Researcher: The target is an Inovirus Gp2 family protein from Rhodobacterales, possibly one domain of it: MIQSALKHFYLRHPVPNPINITLTQKQVVDGQRIDDEISSANFRHFRNLLNSHLFGNAYKRHGRQLAMLVVRENGAWHRHHIHAIIEKPDHLTIEEFIALVLDCWTKTRFGYREHHFEQPTTQERKTGWLNYLLKKRSKDDLASSIDWANSTCFERR

The starting minibinder is: MTKKEREAIKKRNRKINRESIKFFKEVIKELKKKPKTKSNKRDLALLKRLVREFEGLIKRSLQ

This is the structural model for those sequences.
């Protein structure tokens, strides 16, 4: 099953220093309604802003970046929530990191201010949140719920 | 580290990489069942690239 295989892969290649974040998105901006493609492009903009701030040319020229797992929660009639596990860099406190994340997110065209976050401190909490994300998705849609282009944890970094 | 230890690490890494390829191929199989939207085509292309990259890791590890 893809659910079991995703958990197995993630346990081998976890996001280091993980922060569990739920980000919300505007539904319509300038007459354009959000969909999965726009949502993925908007998240890429967020990811570029965040990594450029943290790493500058090391990101832009050499691809140094935070590891992320990015999962979309969406129905045709619902706000496009994004559930992400994002690496926190060692030099920032959780408070500094979340402030930076929200600053970058709200600069994006579709980023909305409502959010939720948790810093898991035990292996049980890290695994439990992943299981929650998988249970919350329909079994048939898990492969299309992952934002593969923005889920940098699948690269070998 | 000894030669024996280096080869054991390489063998374990190849096993892990083969399991990762199996995972990506299962995802590809599921995405192929979905409509061929622009987003789905992009994700398929990405996953196929990941398979090739991991296959390359195994090939280089055997050389």

Modeller: All structures and binding effects here are predicted, and none is measured.

Researcher: What do I16F, N17Y and F24Y do in the binder's first helix? Ile16 touches target Arg12, Asn17 has no steady partner, and Phe24 meets target Phe9 and Phe154.

Modeller: Predicted affinity is lower, so the start remains the running best. The binder shifts, bringing Phe16 against target Phe9, His13 and Glu155, while both tyrosines only graze the surface. Lost packing at position 24 may contribute.

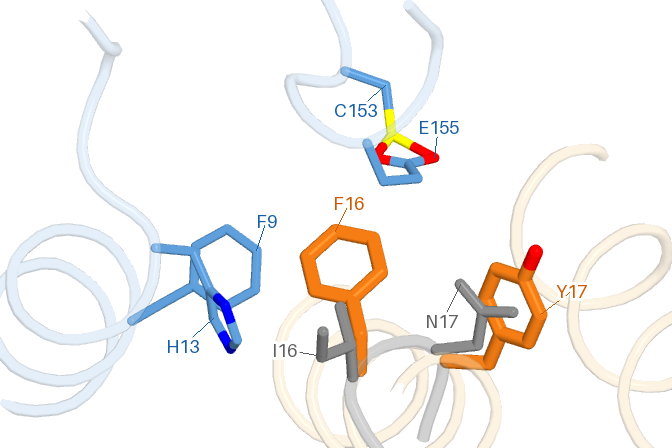
I16F and N17Y near target Phe9, His13 and Glu155, with the old binder overlaid on the new pose (old side chains gray, new orange, target blue). These views use one predicted model apiece and draw its polar contacts as dashes; the text counts only contacts that most of the models share.

Researcher: And S20A, F23L and F24Y? Ser20 touches target Phe9 and hydrogen-bonds to target Arg12, while Phe23 contacts target Ala5, Leu6, Phe9, Trp148 and Phe154.

Modeller: This mutant is predicted to be advantageous and becomes the running best. In a shifted pose, Ala20 keeps target Phe9, Leu23 covers target Ala5, Leu6 and Phe9, and Tyr24 meets target Trp148 and Phe154. Smaller neighbours may let the tyrosine settle.

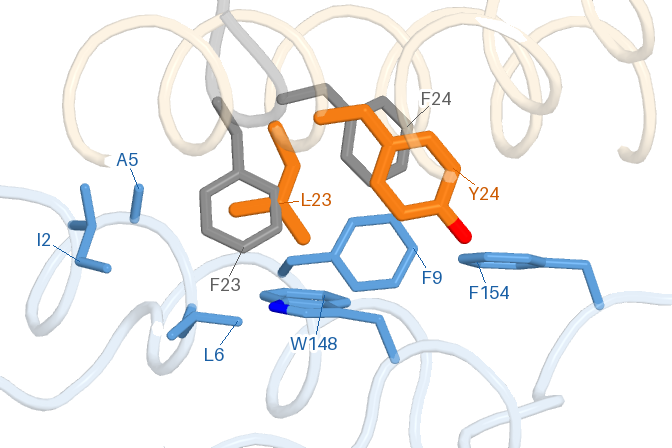
F23L and F24Y among target Ala5, Leu6, Phe9, Trp148 and Phe154.

Researcher: What about Y24G, L31Q and L57E? Tyr24 lies against target Trp148 and Phe154, Leu31 against target Ala143 and Ser144, and second-helix Leu57 against target Arg156.

Modeller: Predicted affinity is far lower, and no reliable pose emerges. Glycine removes the ring and may loosen the helix, though losing the leucines could also matter.

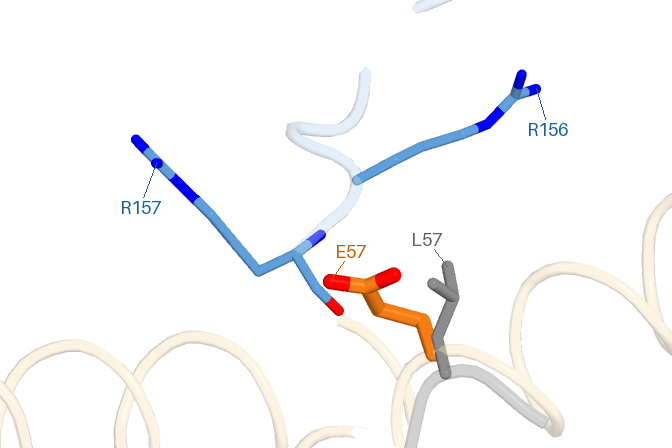
L57E near target Arg156 and Arg157, overlaid on the earlier pose.

Researcher: How do L23M and L47M fare? Leu23 covers target Ala5, Leu6 and Phe9, and second-helix Leu47 touches target Trp148.

Modeller: They are predicted to be tolerated, without gain, so the leucines stay. Met23 meets target Leu6, Phe9 and Tyr10, and Met47 keeps target Trp148, suggesting comparable hydrophobic coverage.

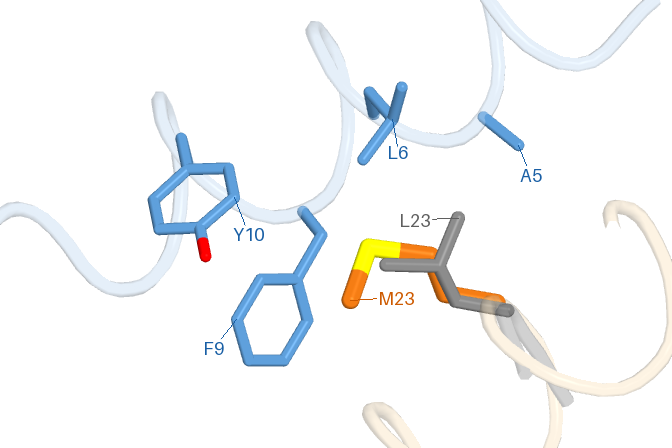
L23M beside target Ala5, Leu6, Phe9 and Tyr10.

Researcher: And N40Y with E53N, in the second helix? Asn40 grazes target Ser144, and Glu53 has no steady partner.

Modeller: The pair is predicted to be harmful. Tyr40 finds no lasting contact, and Asn53 only brushes target Glu155. These contacts don't explain the loss.

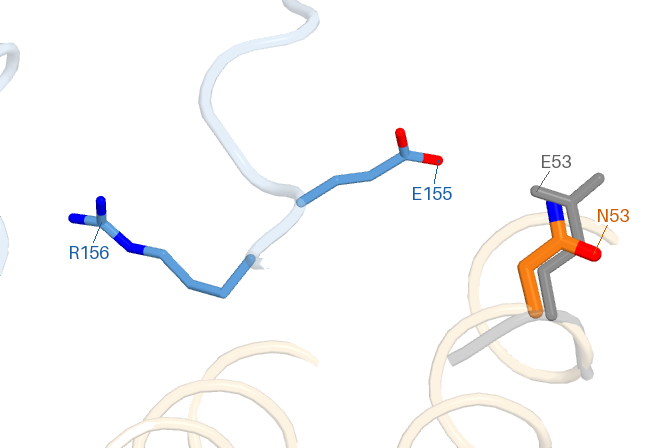
E53N near target Glu155 and Arg156.

Researcher: What does E19D do? First-helix Glu19 touches target Phe9, forms a salt bridge with target Arg12 and hydrogen-bonds to target His13.

Modeller: Predicted affinity is higher, and the swap is kept. Asp19 holds the same partners, while binder Phe54 gains target Cys153. The shorter side chain may give up less freedom on binding.

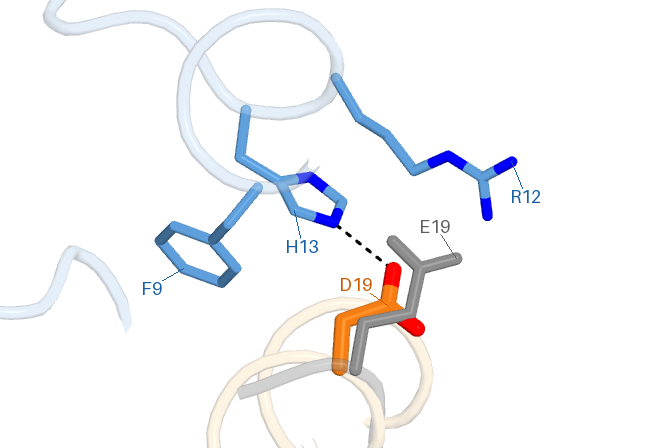
E19D beside target Phe9, Arg12 and His13.

Researcher: What about N13R with D19K? Asn13 skims target Glu155, and Asp19 has that salt bridge and hydrogen bond.

Modeller: They are predicted to be severely damaging, and the binder cannot be placed reliably. Lysine probably repels target Arg12, although its effect isn't isolated.

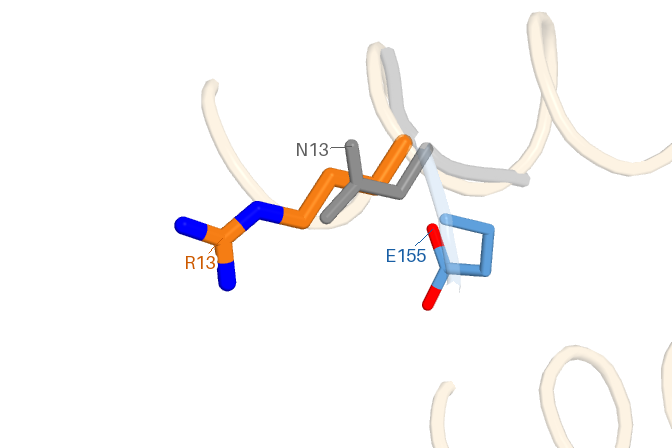
N13R near target Glu155, overlaid on the earlier pose.

Researcher: And K15E with L50K, one on each helix? Lys15 sits near positively charged target Arg12, and Leu50 grazes target Arg156.

Modeller: Together they are predicted to be helpful, and both join the running best. Glu15 pairs with target Arg12 and touches target His13. Lys50 forms a salt bridge with target Glu155, despite target Arg157 nearby. Better charge matching is the likely reason.

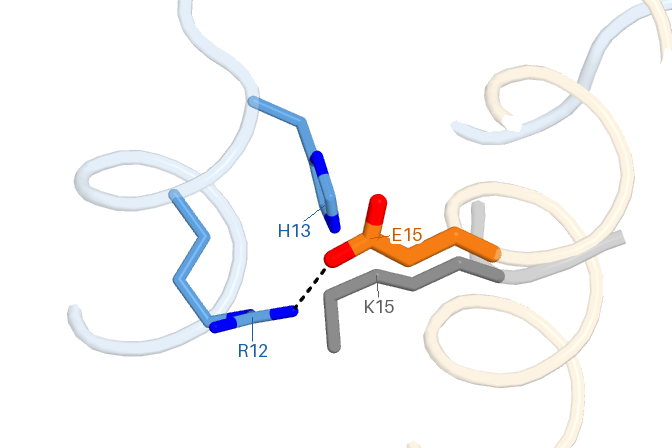
K15E beside target Arg12 and His13.

Researcher: What happens with L47V, where leucine rests against target Trp148?

Modeller: Predicted affinity is lower. Valine still reaches the ring, but binder Tyr24, Asp43 and Glu53 lose their links to target Glu155, Trp148 and Arg157, respectively. Shorter and less suited to helices, valine may disturb their seating.

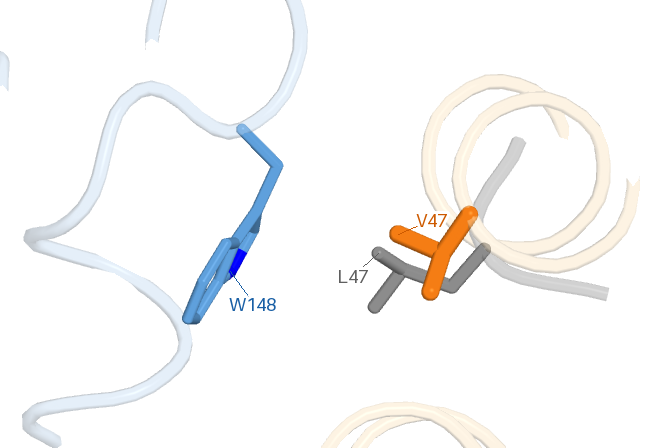
L47V beside target Trp148.

Researcher: And F54Y? Second-helix Phe54 lies against target Glu155 and Arg157.

Modeller: It is predicted to be harmless, but isn't kept. Tyrosine retains both contacts and hydrogen-bonds to target Arg157, perhaps merely replacing a bond to water.

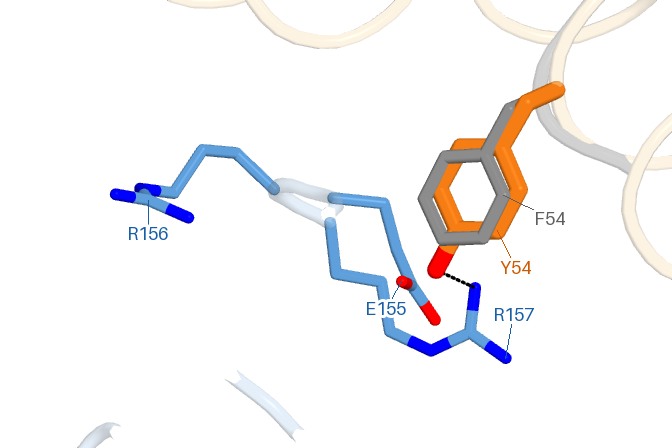
F54Y near target Glu155, Arg156 and Arg157.

Researcher: How about E53I? Glu53 now forms a salt bridge with target Arg157.

Modeller: Predicted affinity is about the same, so glutamate stays. Isoleucine hardly reaches that arginine, suggesting the bridge contributes little overall.

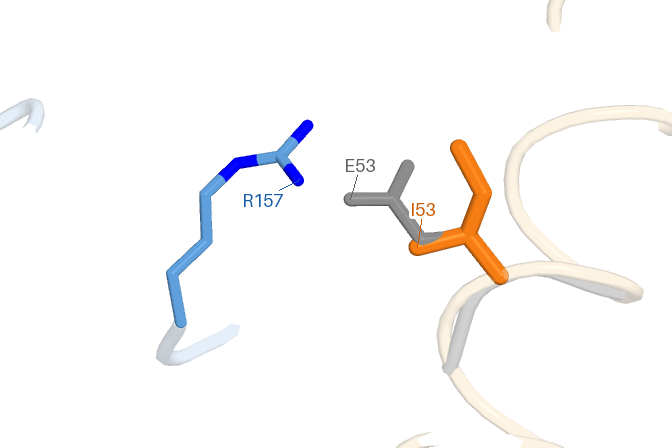
E53I beside target Arg157.

Researcher: What of L23F with K34M? Leu23 contacts target Ala5, Leu6, Phe9 and Phe154, and Lys34, in the binder's loop, pairs with target Asp141.

Modeller: This mutant is predicted to be damaging. Phe23 trades target Phe9 for Trp148, and Met34 only brushes target Asp140 and Ala143. Either the altered packing or the missing salt bridge could be responsible.

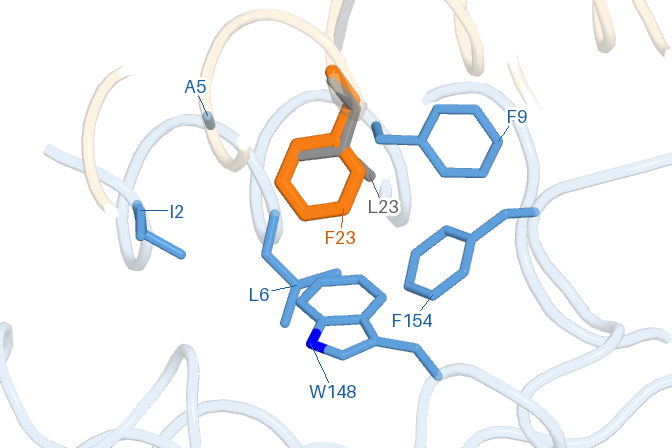
L23F among target Ala5, Leu6, Phe9, Trp148 and Phe154.

Researcher: And R12H with L31H? The binder's own Arg12 hydrogen-bonds to target His13, and Leu31 touches target Ala143.

Modeller: Predicted affinity is much lower. The pose moves, and neither new histidine holds a steady contact. Losing the hydrophobic leucine may unseat the end of the first helix.

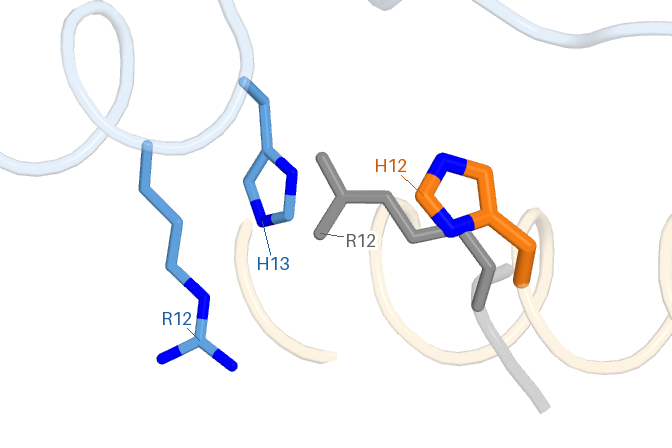
Binder swap R12H near target Arg12 and His13.

Researcher: What do I16Y, D19E and R42H do? Ile16 touches target His13 and Arg156, Asp19 pairs with target Arg12, and second-helix Arg42 with target Glu37.

Modeller: They are predicted to be very harmful. Tyr16 hydrogen-bonds to the target backbone at Cys153 and Glu155, and Glu19 keeps its salt bridge, but His42 forms none. Binder Asn13 and Asn17 also release target Arg156. The losses plausibly outweigh the new bonds.

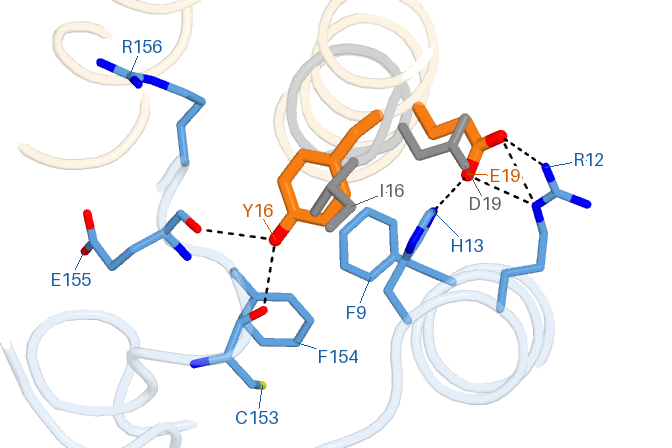
I16Y and D19E near target Phe9, Arg12, His13, Cys153 and Glu155.

Researcher: How about K38M, L46Y and F54D in the second helix? Lys38 grazes target Glu37, Leu46 meets target Trp148 and Ala149, and Phe54 meets target Glu155 and Arg157.

Modeller: The trio is predicted to be tolerated, leaving the running best unchanged. Met38 rests on target Glu37, Tyr46 keeps leucine's partners, and Asp54 disengages. The ring at 54 may be dispensable, or the other swaps may compensate.

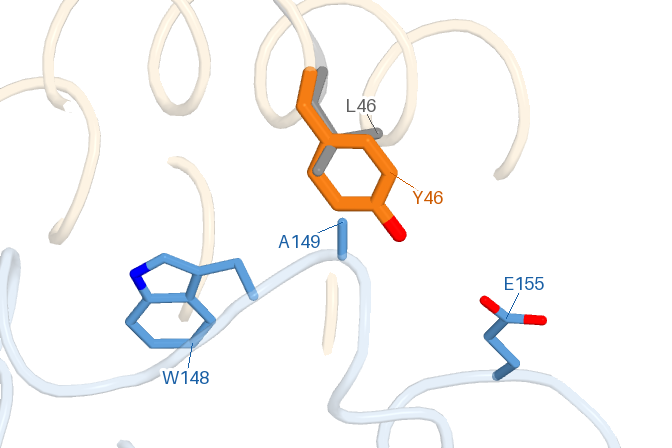
L46Y beside target Trp148, Ala149 and Glu155.

Researcher: And I16Y with D43V? Ile16 contacts target His13 and Arg156, and second-helix Asp43 touches target Trp148.

Modeller: Predicted affinity is lower. Val43 keeps the tryptophan, and Tyr16 spreads across target Phe9, His13 and Cys153 through Arg156. However, binder Ala20 loses target Phe154, and Tyr24 its bond to target Glu155. The bulkier ring may displace its neighbours.

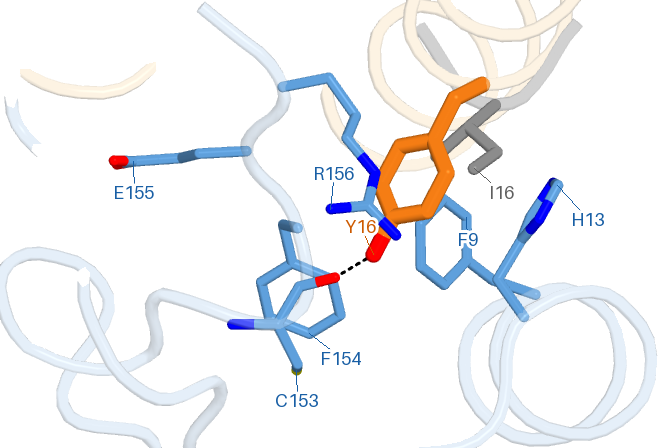
I16Y among target Phe9, His13 and Cys153 through Arg156.

Researcher: What about R12T with F54Y? Binder Arg12 bonds to target His13, and Phe54 adjoins target Glu155 and Arg157.

Modeller: These swaps are predicted to be harmless, and neither is carried forward. Thr12 loses contact, while Tyr54 bonds to the target backbone at Phe154 and Arg156. Since F54Y alone is also neutral, binder Arg12 seems dispensable.

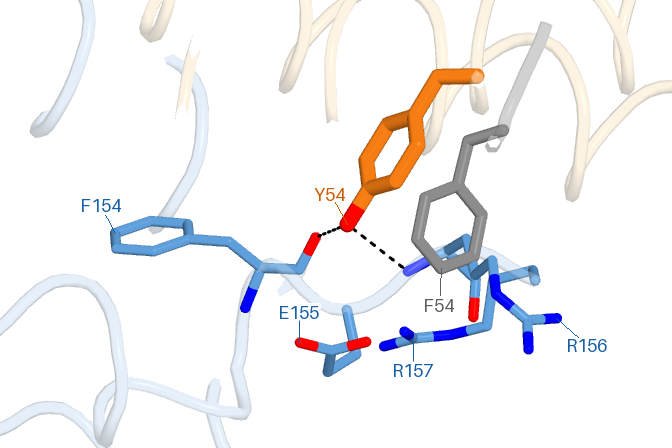
F54Y near target Phe154 through Arg157.

Researcher: And D19E, E26S and K50R? Asp19 pairs with target Arg12, Glu26 skims target Met1 and Ile2, and Lys50 pairs with target Glu155.

Modeller: Predicted affinity is far lower. In a shifted pose, Glu19 keeps its partners and Ser26 has no steady one. Arg50 bonds to the target backbone at Ala149 and Ser151, near target Arg47. Losing the salt bridge at 50 may compound the cost of undoing E19D.

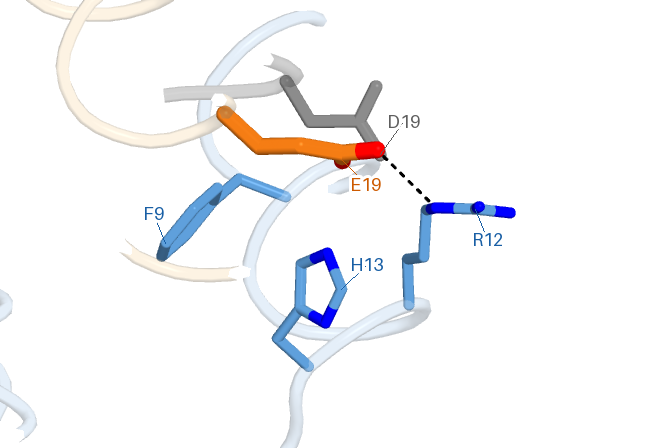
D19E beside target Phe9, Arg12 and His13.

Researcher: What does L46M do, where leucine meets target Trp148 and Ala149?

Modeller: It is predicted to be harmful. Methionine keeps both partners, but binder Lys34 loses target Asp141, and Asp43 loses target Trp148. Tyrosine is tolerated here alongside other swaps, so flexibility may matter more than size.

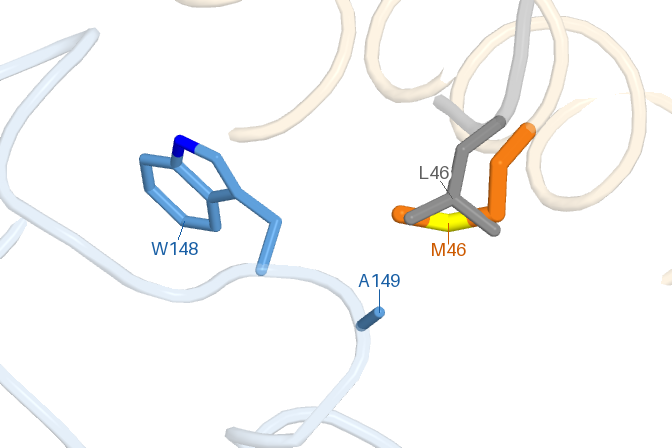
L46M beside target Trp148 and Ala149.

Researcher: Which design is best overall?

Modeller: The one carrying K15E, E19D, S20A, F23L, F24Y and L50K, whose predicted affinity is far higher than the start's: MTKKEREAIKKRNREINRDAIKLYKEVIKELKKKPKTKSNKRDLALLKRKVREFEGLIKRSLQ

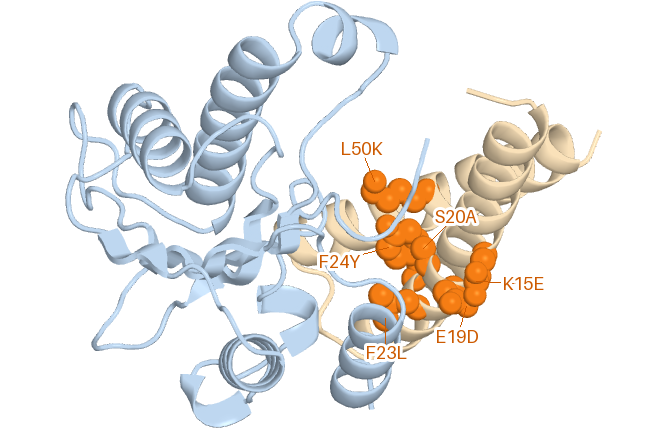
The final complex, with the target pale blue, the binder pale orange and changed side chains as orange spheres.

Researcher: What does this target want from a binder?

Modeller: The predictions favor a hydrophobic centre, with binder Ala20, Leu23 and Tyr24 covering target Phe9, Trp148 and Phe154, Leu46 and Leu47 against that tryptophan, and Leu31 on target Ala143. Around it they favor matched charges: Glu15 and the short Asp19 facing target Arg12, and Lys34, Arg42 and Lys50 facing target Asp141, Glu37 and Glu155. Single swaps support the choices at 19, 46 and 47, while the rest are inferred from combinations. Binder positions 12, 53 and 54 appear more permissive.

The predictions disfavor methionine at 46 and valine at 47, along with combinations that put an aromatic ring at 16, lysine at 19, glycine at 24 or a polar residue at 31.